Designing a minibinder against a Chloroflexota antitoxin

How can a small helical protein hold a surface where greasy side chains sit right beside charged ones? It has to cover the nonpolar groups without cutting the charges off from both water and partners. That is the problem posed by this addiction module antitoxin from Chloroflexota, whose sequence here may be a single domain. All structures and binding outcomes below are computed predictions, and none has been measured.

Target sequence: MYRFDFTAGAERELDHLDSLTRTRILKRLKRLGENADVVQHEELTGPLSDLFKLRVGDYRVLYDIIESENLILVHQIGHRSDVYRRK

Starting binder, 92 residues: MSEELRELMREVVRAVRSGDRRERERVREKARGKRVEDLREILEVILREFEKLGVDLEAFIGIRAFLRKNGLPLSGEEINRLARELEERARR

Here is the predicted structure of the unmutated complex.
């Protein structure tokens, strides 16, 4: 089973979400960790193409898998319509 | 850092930022031919010179992942430390 954790930046993004959305993301990450070996992880394109995304409602959770530590590391959490992602 | 290694550093930045699959594959092969110490130095230089290199937060995340998957072992703790340092430097 994979555990999950957050970079400091991702943790701040998580903390700024409303409580319902935060809870949904945490539950989805827990399920992802429980099923990490059997799930087909969705790759991103562009500069982040070496990382994966998890879709939770209108949010996207950017993560990496560090197999040597059984760790899913979340790098960013953002709303799919966030204009700042285009910079 | 040697001029050869500095050129590879520039190639890594360009390949990751562009997202071009063929360019990424070409540069991946070059990176895999380097020592761990060389790849670590590249990442450290990018962290120090990110503004000069035109590397924003998104690009740095991509570069770090690219290098980790192509010969640079980074623990989750090291990744988090680097993320904090970049954010602190960018705030200045």
């Amino acid at each position: 089973m994979y555990r999950f954790d957050f970079t400091a930046g991702a943790e701040r993004e998580l903390d700024h979400l409303d409580s319902l959305t935060r809870t949904r993301i945490l539950k989805r990450l827990k399920r992802l960790g429980e099923n990490a070996d059997v799930v087909q992880h969705e790759e991103l394109t562009g500069p982040l193409s070496d990382l994966f995304k998890l879709r939770v409602g209108d949010y996207r959770v950017l993560y990496d898998i560090i197999e040597s530590e059984n760790l899913i590391l979340v790098h960013q959490i953002g709303h799919r319509s966030d204009v700042y992602r285009r910079k | 850092m040697s001029e050869e290694l500095r050129e590879l550093m520039r190639e890594v930045v360009r390949a990751v930022r562009s997202g071009d699959r063929r360019e990424r594959e070409r540069v991946r092969e070059k990176a895999r031919g380097k020592r761990v110490e060389d790849l670590r130095e590249i990442l450290e230089v990018i962290l120090r010179e990110f503004e000069k290199l035109g590397v924003d937060l998104e690009a740095f995340i991509g570069i770090r992942a690219f290098l980790r998957k192509n010969g640079l072992p980074l623990s989750g703790e090291e990744i988090n430390r680097l993320a904090r340092e970049l954010e602190e430097r960018a705030r200045r």

The binder's fourth helix lies against a target loop containing Pro47, Leu48, Asp50 and Leu51, and against strand residues including Asp64 and His75. Its fifth helix reaches target Ile66, Leu73, Ala8 and Arg12. Every change is made in the binder, and each variant is compared with the baseline, the best design up to that point.

Does Ser75His damage the interface?

Prediction: Yes, binding likely suffers badly. Binder Ser75, in the loop before helix 5, only brushes target Ile66 and Glu69. With histidine there, no reliable complex emerges. The ring may be too bulky for this turn, though such faint contacts cannot establish that. The starting design remains the baseline.

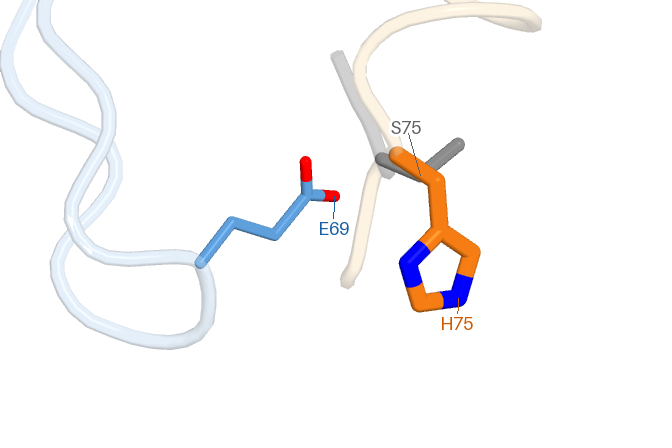
Ser75His beside target Glu69, with the old side chain gray, the new one orange and target residues blue, as in all the close-ups. Dashes in these pictures mark polar contacts in a single prediction; the text follows the consensus of the predictions, so the two can differ.

Should Arg28Met be considered a gain-of-binding variant?

Prediction: No, it loses a great deal of binding. Arg28, in binder helix 2, grazes target Asp50, while methionine makes no lasting contact. Losing a positive charge near that acid may matter, but the contact is slight for so large an effect. Arginine stays.

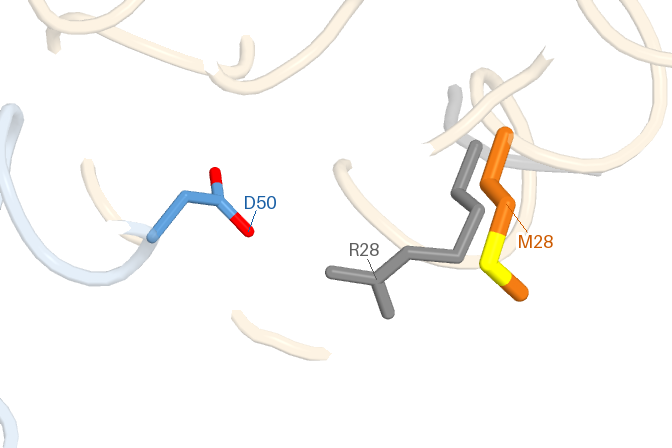
Arg28Met near target Asp50.

Do Gly62Ile, Lys69Arg, Asn80Tyr and Glu87Gln together make a better or a worse binder?

Prediction: A much worse binder, with no dependable pose. In baseline helix 4, Gly62 skims the target loop, and Lys69 hydrogen bonds to the backbone of target Asp50 and pairs with target Asp64. In helix 5, Asn80 bonds to the backbone of target Ala8, and Glu87 pairs with target Arg12. Crowding or lost polar partners could be responsible, but no single change can be blamed. All are dropped.

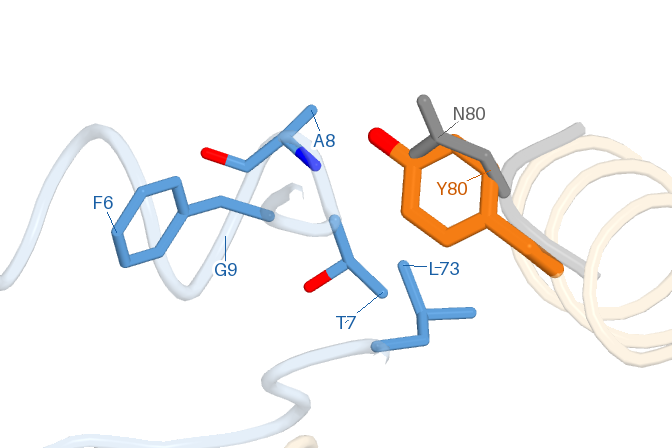
Asn80Tyr, overlaid on the baseline pose, near target Phe6, Thr7, Ala8 and Leu73.

Would Lys69Glu, Leu74Gln, Ile79Val and Glu87Val be a step backward?

Prediction: Yes, binding worsens sharply, and the binder finds no convincing position. Glutamate replaces the lysine facing target Asp50 and Asp64, which invites repulsion, and Val87 cannot form a salt bridge with target Arg12. Binder loop residue Leu74 originally grazes target Ile66, while Ile79 rests on target Ile66 and Leu73. The charge changes are plausible culprits, though not tested alone. The baseline stands.

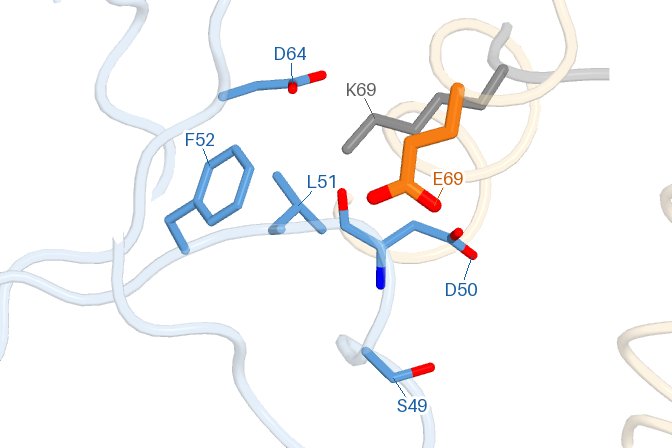
Lys69Glu, overlaid on the baseline pose, near target Asp50, Leu51 and Asp64.

Does Arg48Glu weaken or strengthen the binder's grip?

Prediction: It weakens it greatly, leaving no trustworthy pose. Arg48, in binder helix 3, has no stable contact with the target, so the interface offers no explanation. The reversed charge might disturb the binder's own fold. The change is discarded.

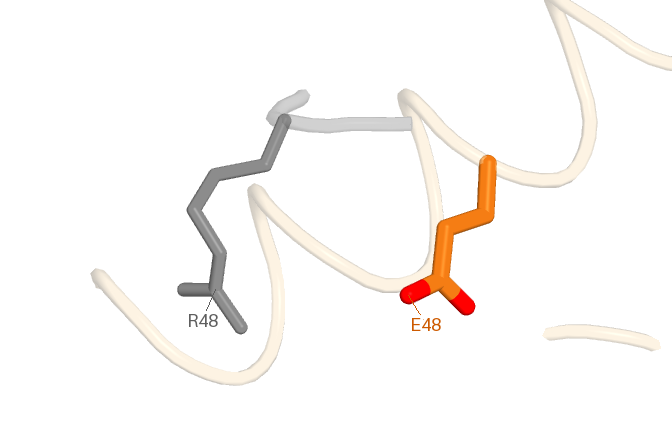
Arg48Glu, overlaid on the baseline pose, with no target residue close enough to show.

Verdict on Gly19Leu, Asp56Glu, Glu58Thr and Glu87Leu?

Prediction: Strongly detrimental, with no settled complex. In the baseline's loops, Gly19 just reaches target Gly46 and Asp56 has no regular partner. Glu58, in helix 4, lies against target Leu48, and Glu87 pairs with target Arg12. The variant removes two negative charges and a flexible glycine, and their effects cannot be separated. None is kept.

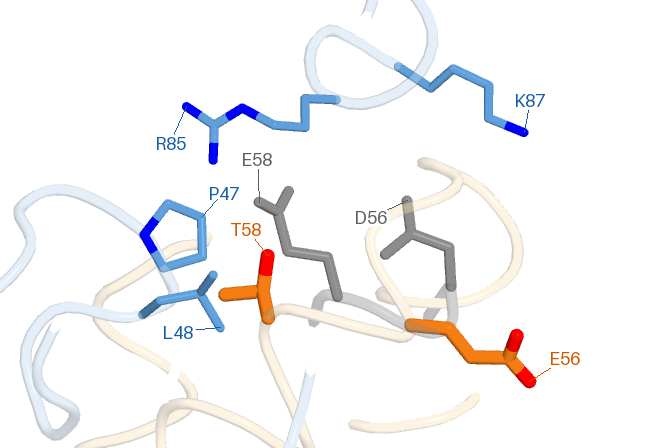
Glu58Thr and Asp56Glu, overlaid on the baseline pose, near target Pro47, Leu48, Arg85 and Lys87.

Is the interface damaged by Ala65Gln?

Prediction: Yes, binding likely suffers severely. The methyl group of Ala65, in binder helix 4, sits against target Leu51. Glutamine yields no reliable pose, which suggests that a longer, polar side chain does not fit where the helix comes so close. Alanine stays.

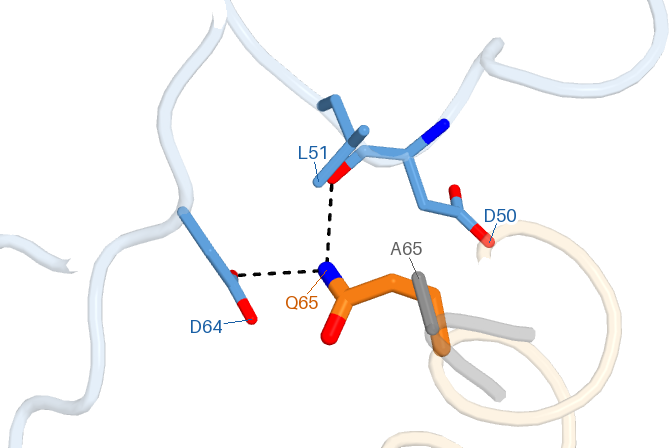
Ala65Gln near target Asp50, Leu51 and Asp64.

Does Glu58Lys count as a gain-of-binding variant?

Prediction: No, it loses binding heavily, and the pose becomes uncertain. Binder Glu58 leans on target Leu48. Lysine has a carbon chain that could do the same, so charge is the likelier problem, perhaps because the target's nearby C-terminal end is rich in basic residues. Glutamate stays.

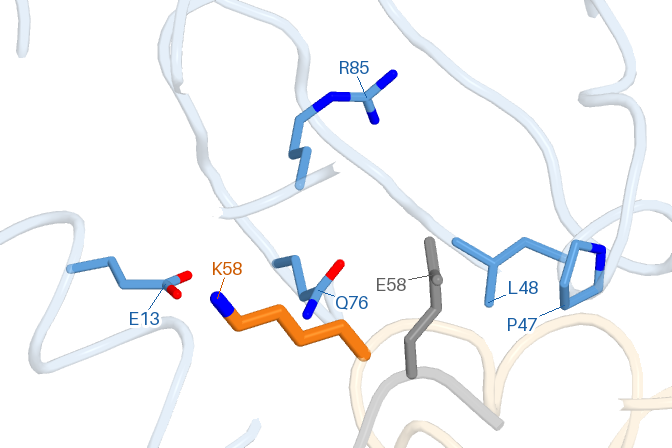
Glu58Lys, overlaid on the baseline pose, near target Leu48, Gln76 and Arg85.

Does Ile61Phe turn this into a better or a worse binder?

Prediction: A far worse binder. Ile61, in binder helix 4, nestles among target Leu48, Leu51, His75 and Gln76. Phenylalanine is also hydrophobic, yet gives no credible complex. Its larger, rigid ring probably cannot fit the space that isoleucine fills. The baseline is unchanged.

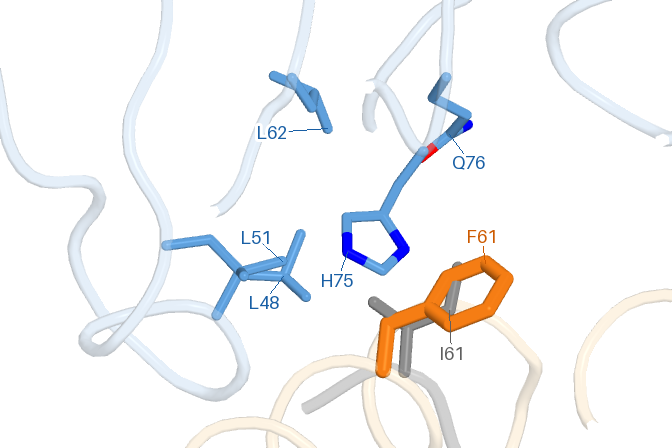
Ile61Phe among target Leu48, Leu51, His75 and Gln76.

Would Arg64Leu be a step backward?

Prediction: No, a step forward. Arg64, in binder helix 4, hydrogen bonds to target His75, whereas leucine has no consistent target contact. Binder Ile61 also loses touch with target Gln76. One turn along the helix, however, Arg68 gains packing against target Ile66 and a salt bridge with target Glu67. Removing a neighboring positive charge may let Arg68 settle, repaying the lost hydrogen bond. This variant becomes the baseline.

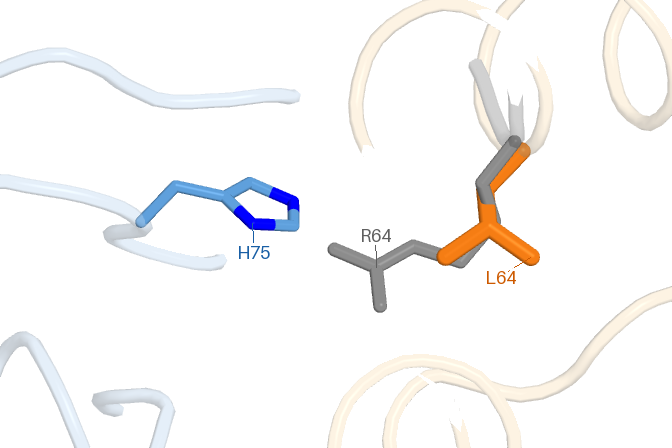
Arg64Leu beside target His75.

Is the grip weakened or strengthened by Glu29Arg?

Prediction: Neither, it is essentially unchanged. Position 29, in binder helix 2, makes no sustained target contact with either side chain. It probably faces water, where either charge is comfortable. The change is not carried forward.

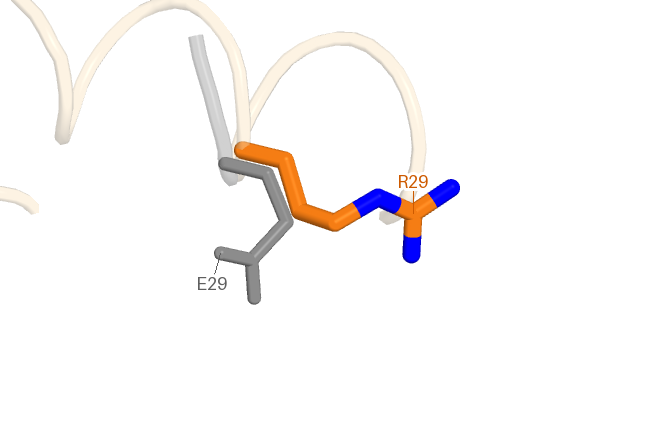
Glu29Arg, with no target residue near enough to be drawn.

Verdict on Ala59Val?

Prediction: Beneficial. Ala59, in binder helix 4, scarcely reaches target Pro47, while valine packs against it. The added methyl groups appear to fill a small gap beside the nonpolar proline ring. Val59 joins Leu64 in the baseline.

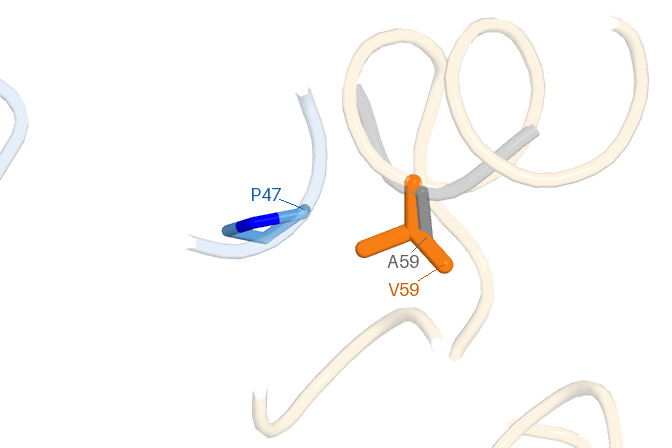
Ala59Val beside target Pro47.

Does Glu58Asp damage the interface?

Prediction: No, binding likely holds. The shorter binder side chain gives up packing on target Leu48 and hydrogen bonds to target Gln76 instead. Set beside the lysine result, this suggests that negative charge matters more here than length. With no clear gain, Glu58 stays.

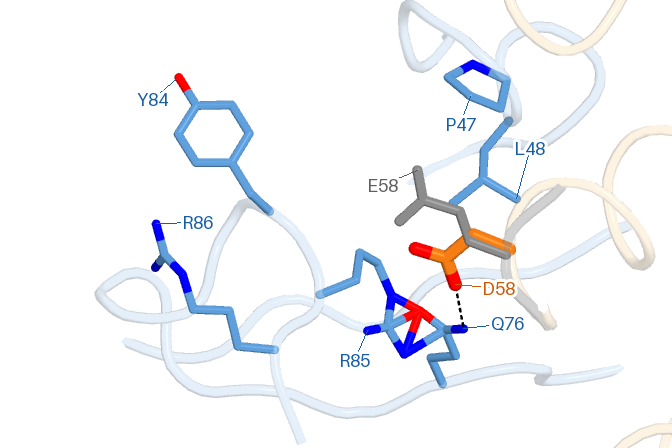
Glu58Asp near target Leu48, Gln76, Arg85 and Arg86.

Should Gly76Arg be considered a gain-of-binding variant?

Prediction: No, it loses binding. Gly76, at the start of binder helix 5, makes a backbone hydrogen bond to target Glu69. Arginine keeps that bond, adds a salt bridge with target Asp5 and packs on target Leu71. These additions do not explain the loss, though pinning down a long, flexible side chain may cost more than they return. Glycine stays.

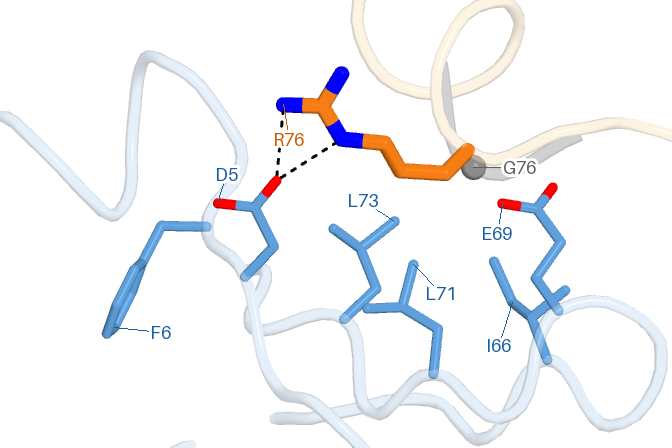
Gly76Arg near target Asp5, Glu69 and Leu71.

Does Ala65Tyr make a better or a worse binder?

Prediction: A much worse binder. Replacing the alanine that rests on target Leu51 with an aromatic ring leaves no dependable pose. Glutamine and tyrosine differ in chemistry but are both larger than alanine, so lack of room is the simplest inference. The baseline keeps Ala65.

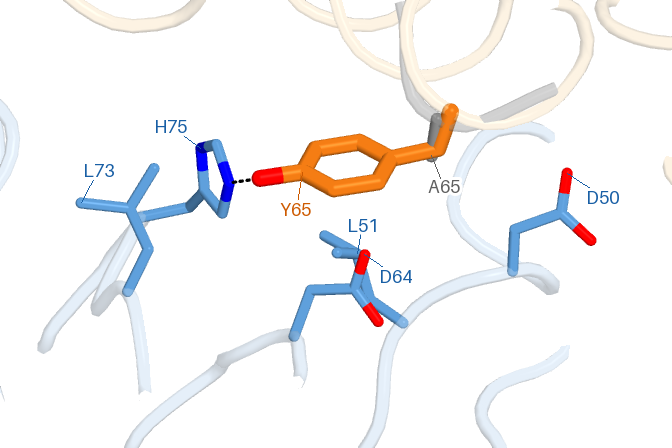
Ala65Tyr near target Asp50, Leu51, Asp64 and His75.

Would Ile79Val be a step backward?

Prediction: No, more like standing still. Both side chains pack on target Leu73 from binder helix 5, although binder Arg68 loses its salt bridge with target Glu67. A slightly smaller branched group seems sufficient, so this change alone is unlikely to explain the earlier combined variant that contained it. Ile79 is retained.

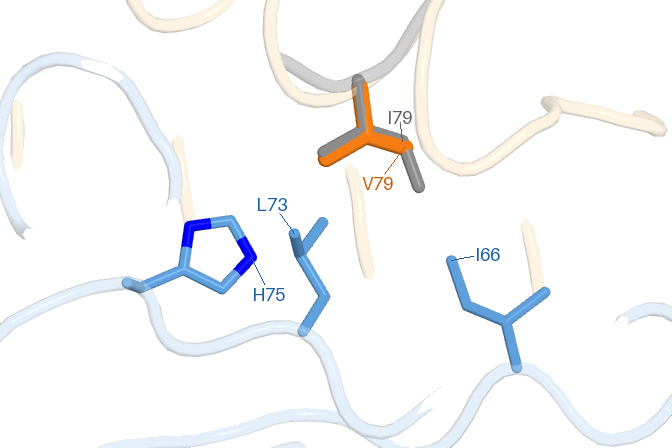
Ile79Val near target Ile66, Leu73 and His75.

Do Arg17Ala, Arg21Lys, Ala31Leu and Arg68His weaken or strengthen the grip?

Prediction: They strengthen it. Binder Arg68 has salt bridges with target Asp64 and Glu67, bonds to the backbone of target Ile65 and packs on target Ile66. Histidine instead hydrogen bonds to Asp64 and lies against both Asp64 and Ile66, while binder Lys69 stops packing on target Asp50. Binder position 17 grazes target Pro47 before and after, and positions 21 and 31 have no steady target partner. The compact ring may suit the strand, but the other changes could help the binder's fold, so credit belongs to the set. All four enter the baseline.

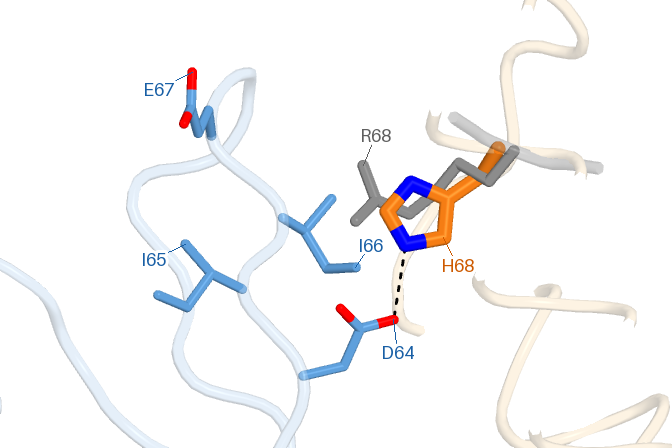
Arg68His beside target Asp64, Ile65, Ile66 and Glu67.

Verdict on Ala17Leu, Asp56Gly, Phe66Tyr and Ile79Tyr?

Prediction: Highly detrimental. Binder Tyr79 keeps target Leu73, adds packing on target Ile66 and His75, and hydrogen bonds to target Asp64. Binder Tyr66, Ala65 and Lys69 now press on target Asp50, and Leu17 still only grazes target Pro47. Meanwhile, Gly56 loses the salt bridge that Asp56 makes with target Arg86 in this baseline, Val59 no longer packs on target Pro47, and His68 lets go of target Asp64. The new contacts may displace better ones, though no change is isolated. The set is rejected.

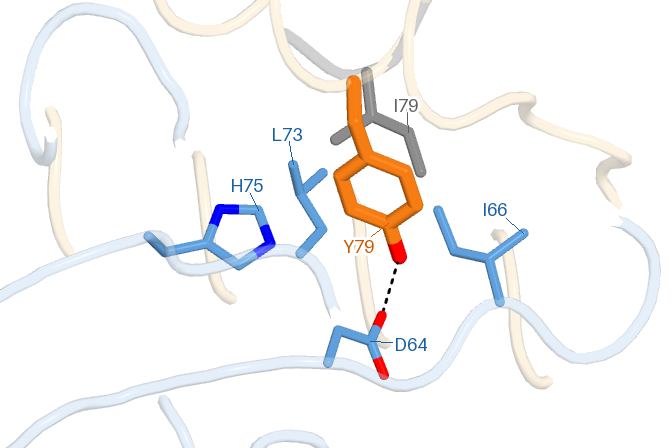
Ile79Tyr among target Asp64, Ile66, Leu73 and His75.

Do Ala17Phe, Gly33Arg, His68Phe and Ser75Lys damage the interface?

Prediction: Yes, binding likely suffers greatly, and no reliable pose remains. Phenylalanine cannot make the hydrogen bond from binder His68 to target Asp64. Binder Ala17 and Ser75, which lightly touch target Pro47 and Glu69 respectively, both grow larger, as does Gly33, which has no regular target contact. Any of these could contribute, and none is kept.

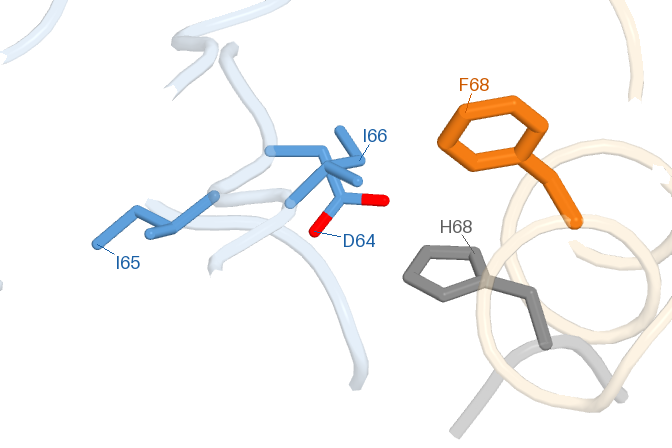
His68Phe beside target Asp64, Ile65 and Ile66.

The best design overall carries Arg17Ala, Arg21Lys, Ala31Leu, Ala59Val, Arg64Leu and Arg68His. It is predicted to bind far better than the start, with a confidently modelled interface.

Final sequence: MSEELRELMREVVRAVASGDKRERERVREKLRGKRVEDLREILEVILREFEKLGVDLEVFIGILAFLHKNGLPLSGEEINRLARELEERARR

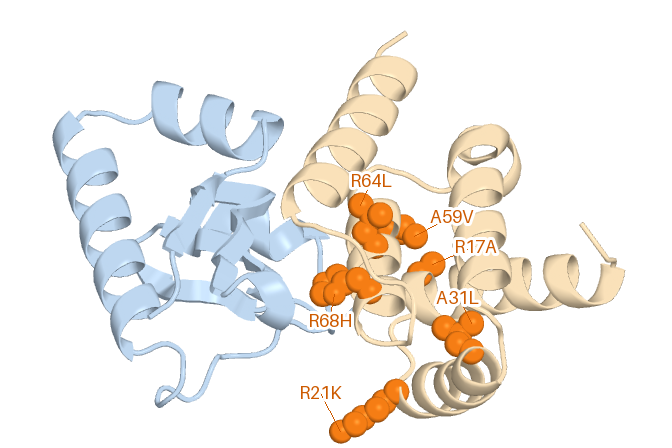
The whole final complex, with the target pale blue, the binder pale orange and side chains that differ from the start as orange spheres.

What does this target want from a binder? The predictions favor closely fitted aliphatic side chains: Val16 and Val59 on target Pro47, Ile61 against target Leu48 and Leu51, Ala65 on target Leu51, and isoleucine or valine at 79 on target Leu73. At binder position 64, they prefer leucine to arginine.

Around this core, the favored design matches the target's polar groups. Binder Arg24 pairs with target Asp50, and His68 and Lys69 engage target Asp64. Acidic binder residues at 56 and 58 meet target Arg86, Glu87 meets target Arg12, and Asn80 and the Gly76 backbone add hydrogen bonds. Most of these are not tested alone, so their individual worth is less certain.

The predictions argue against bulkier residues at binder positions 61, 65, 75 and 76, against a positive charge at 58, and against casually replacing Arg28 or Arg48, despite their slight or absent contacts. They favor filling small gaps and matching charges over simply adding contacts.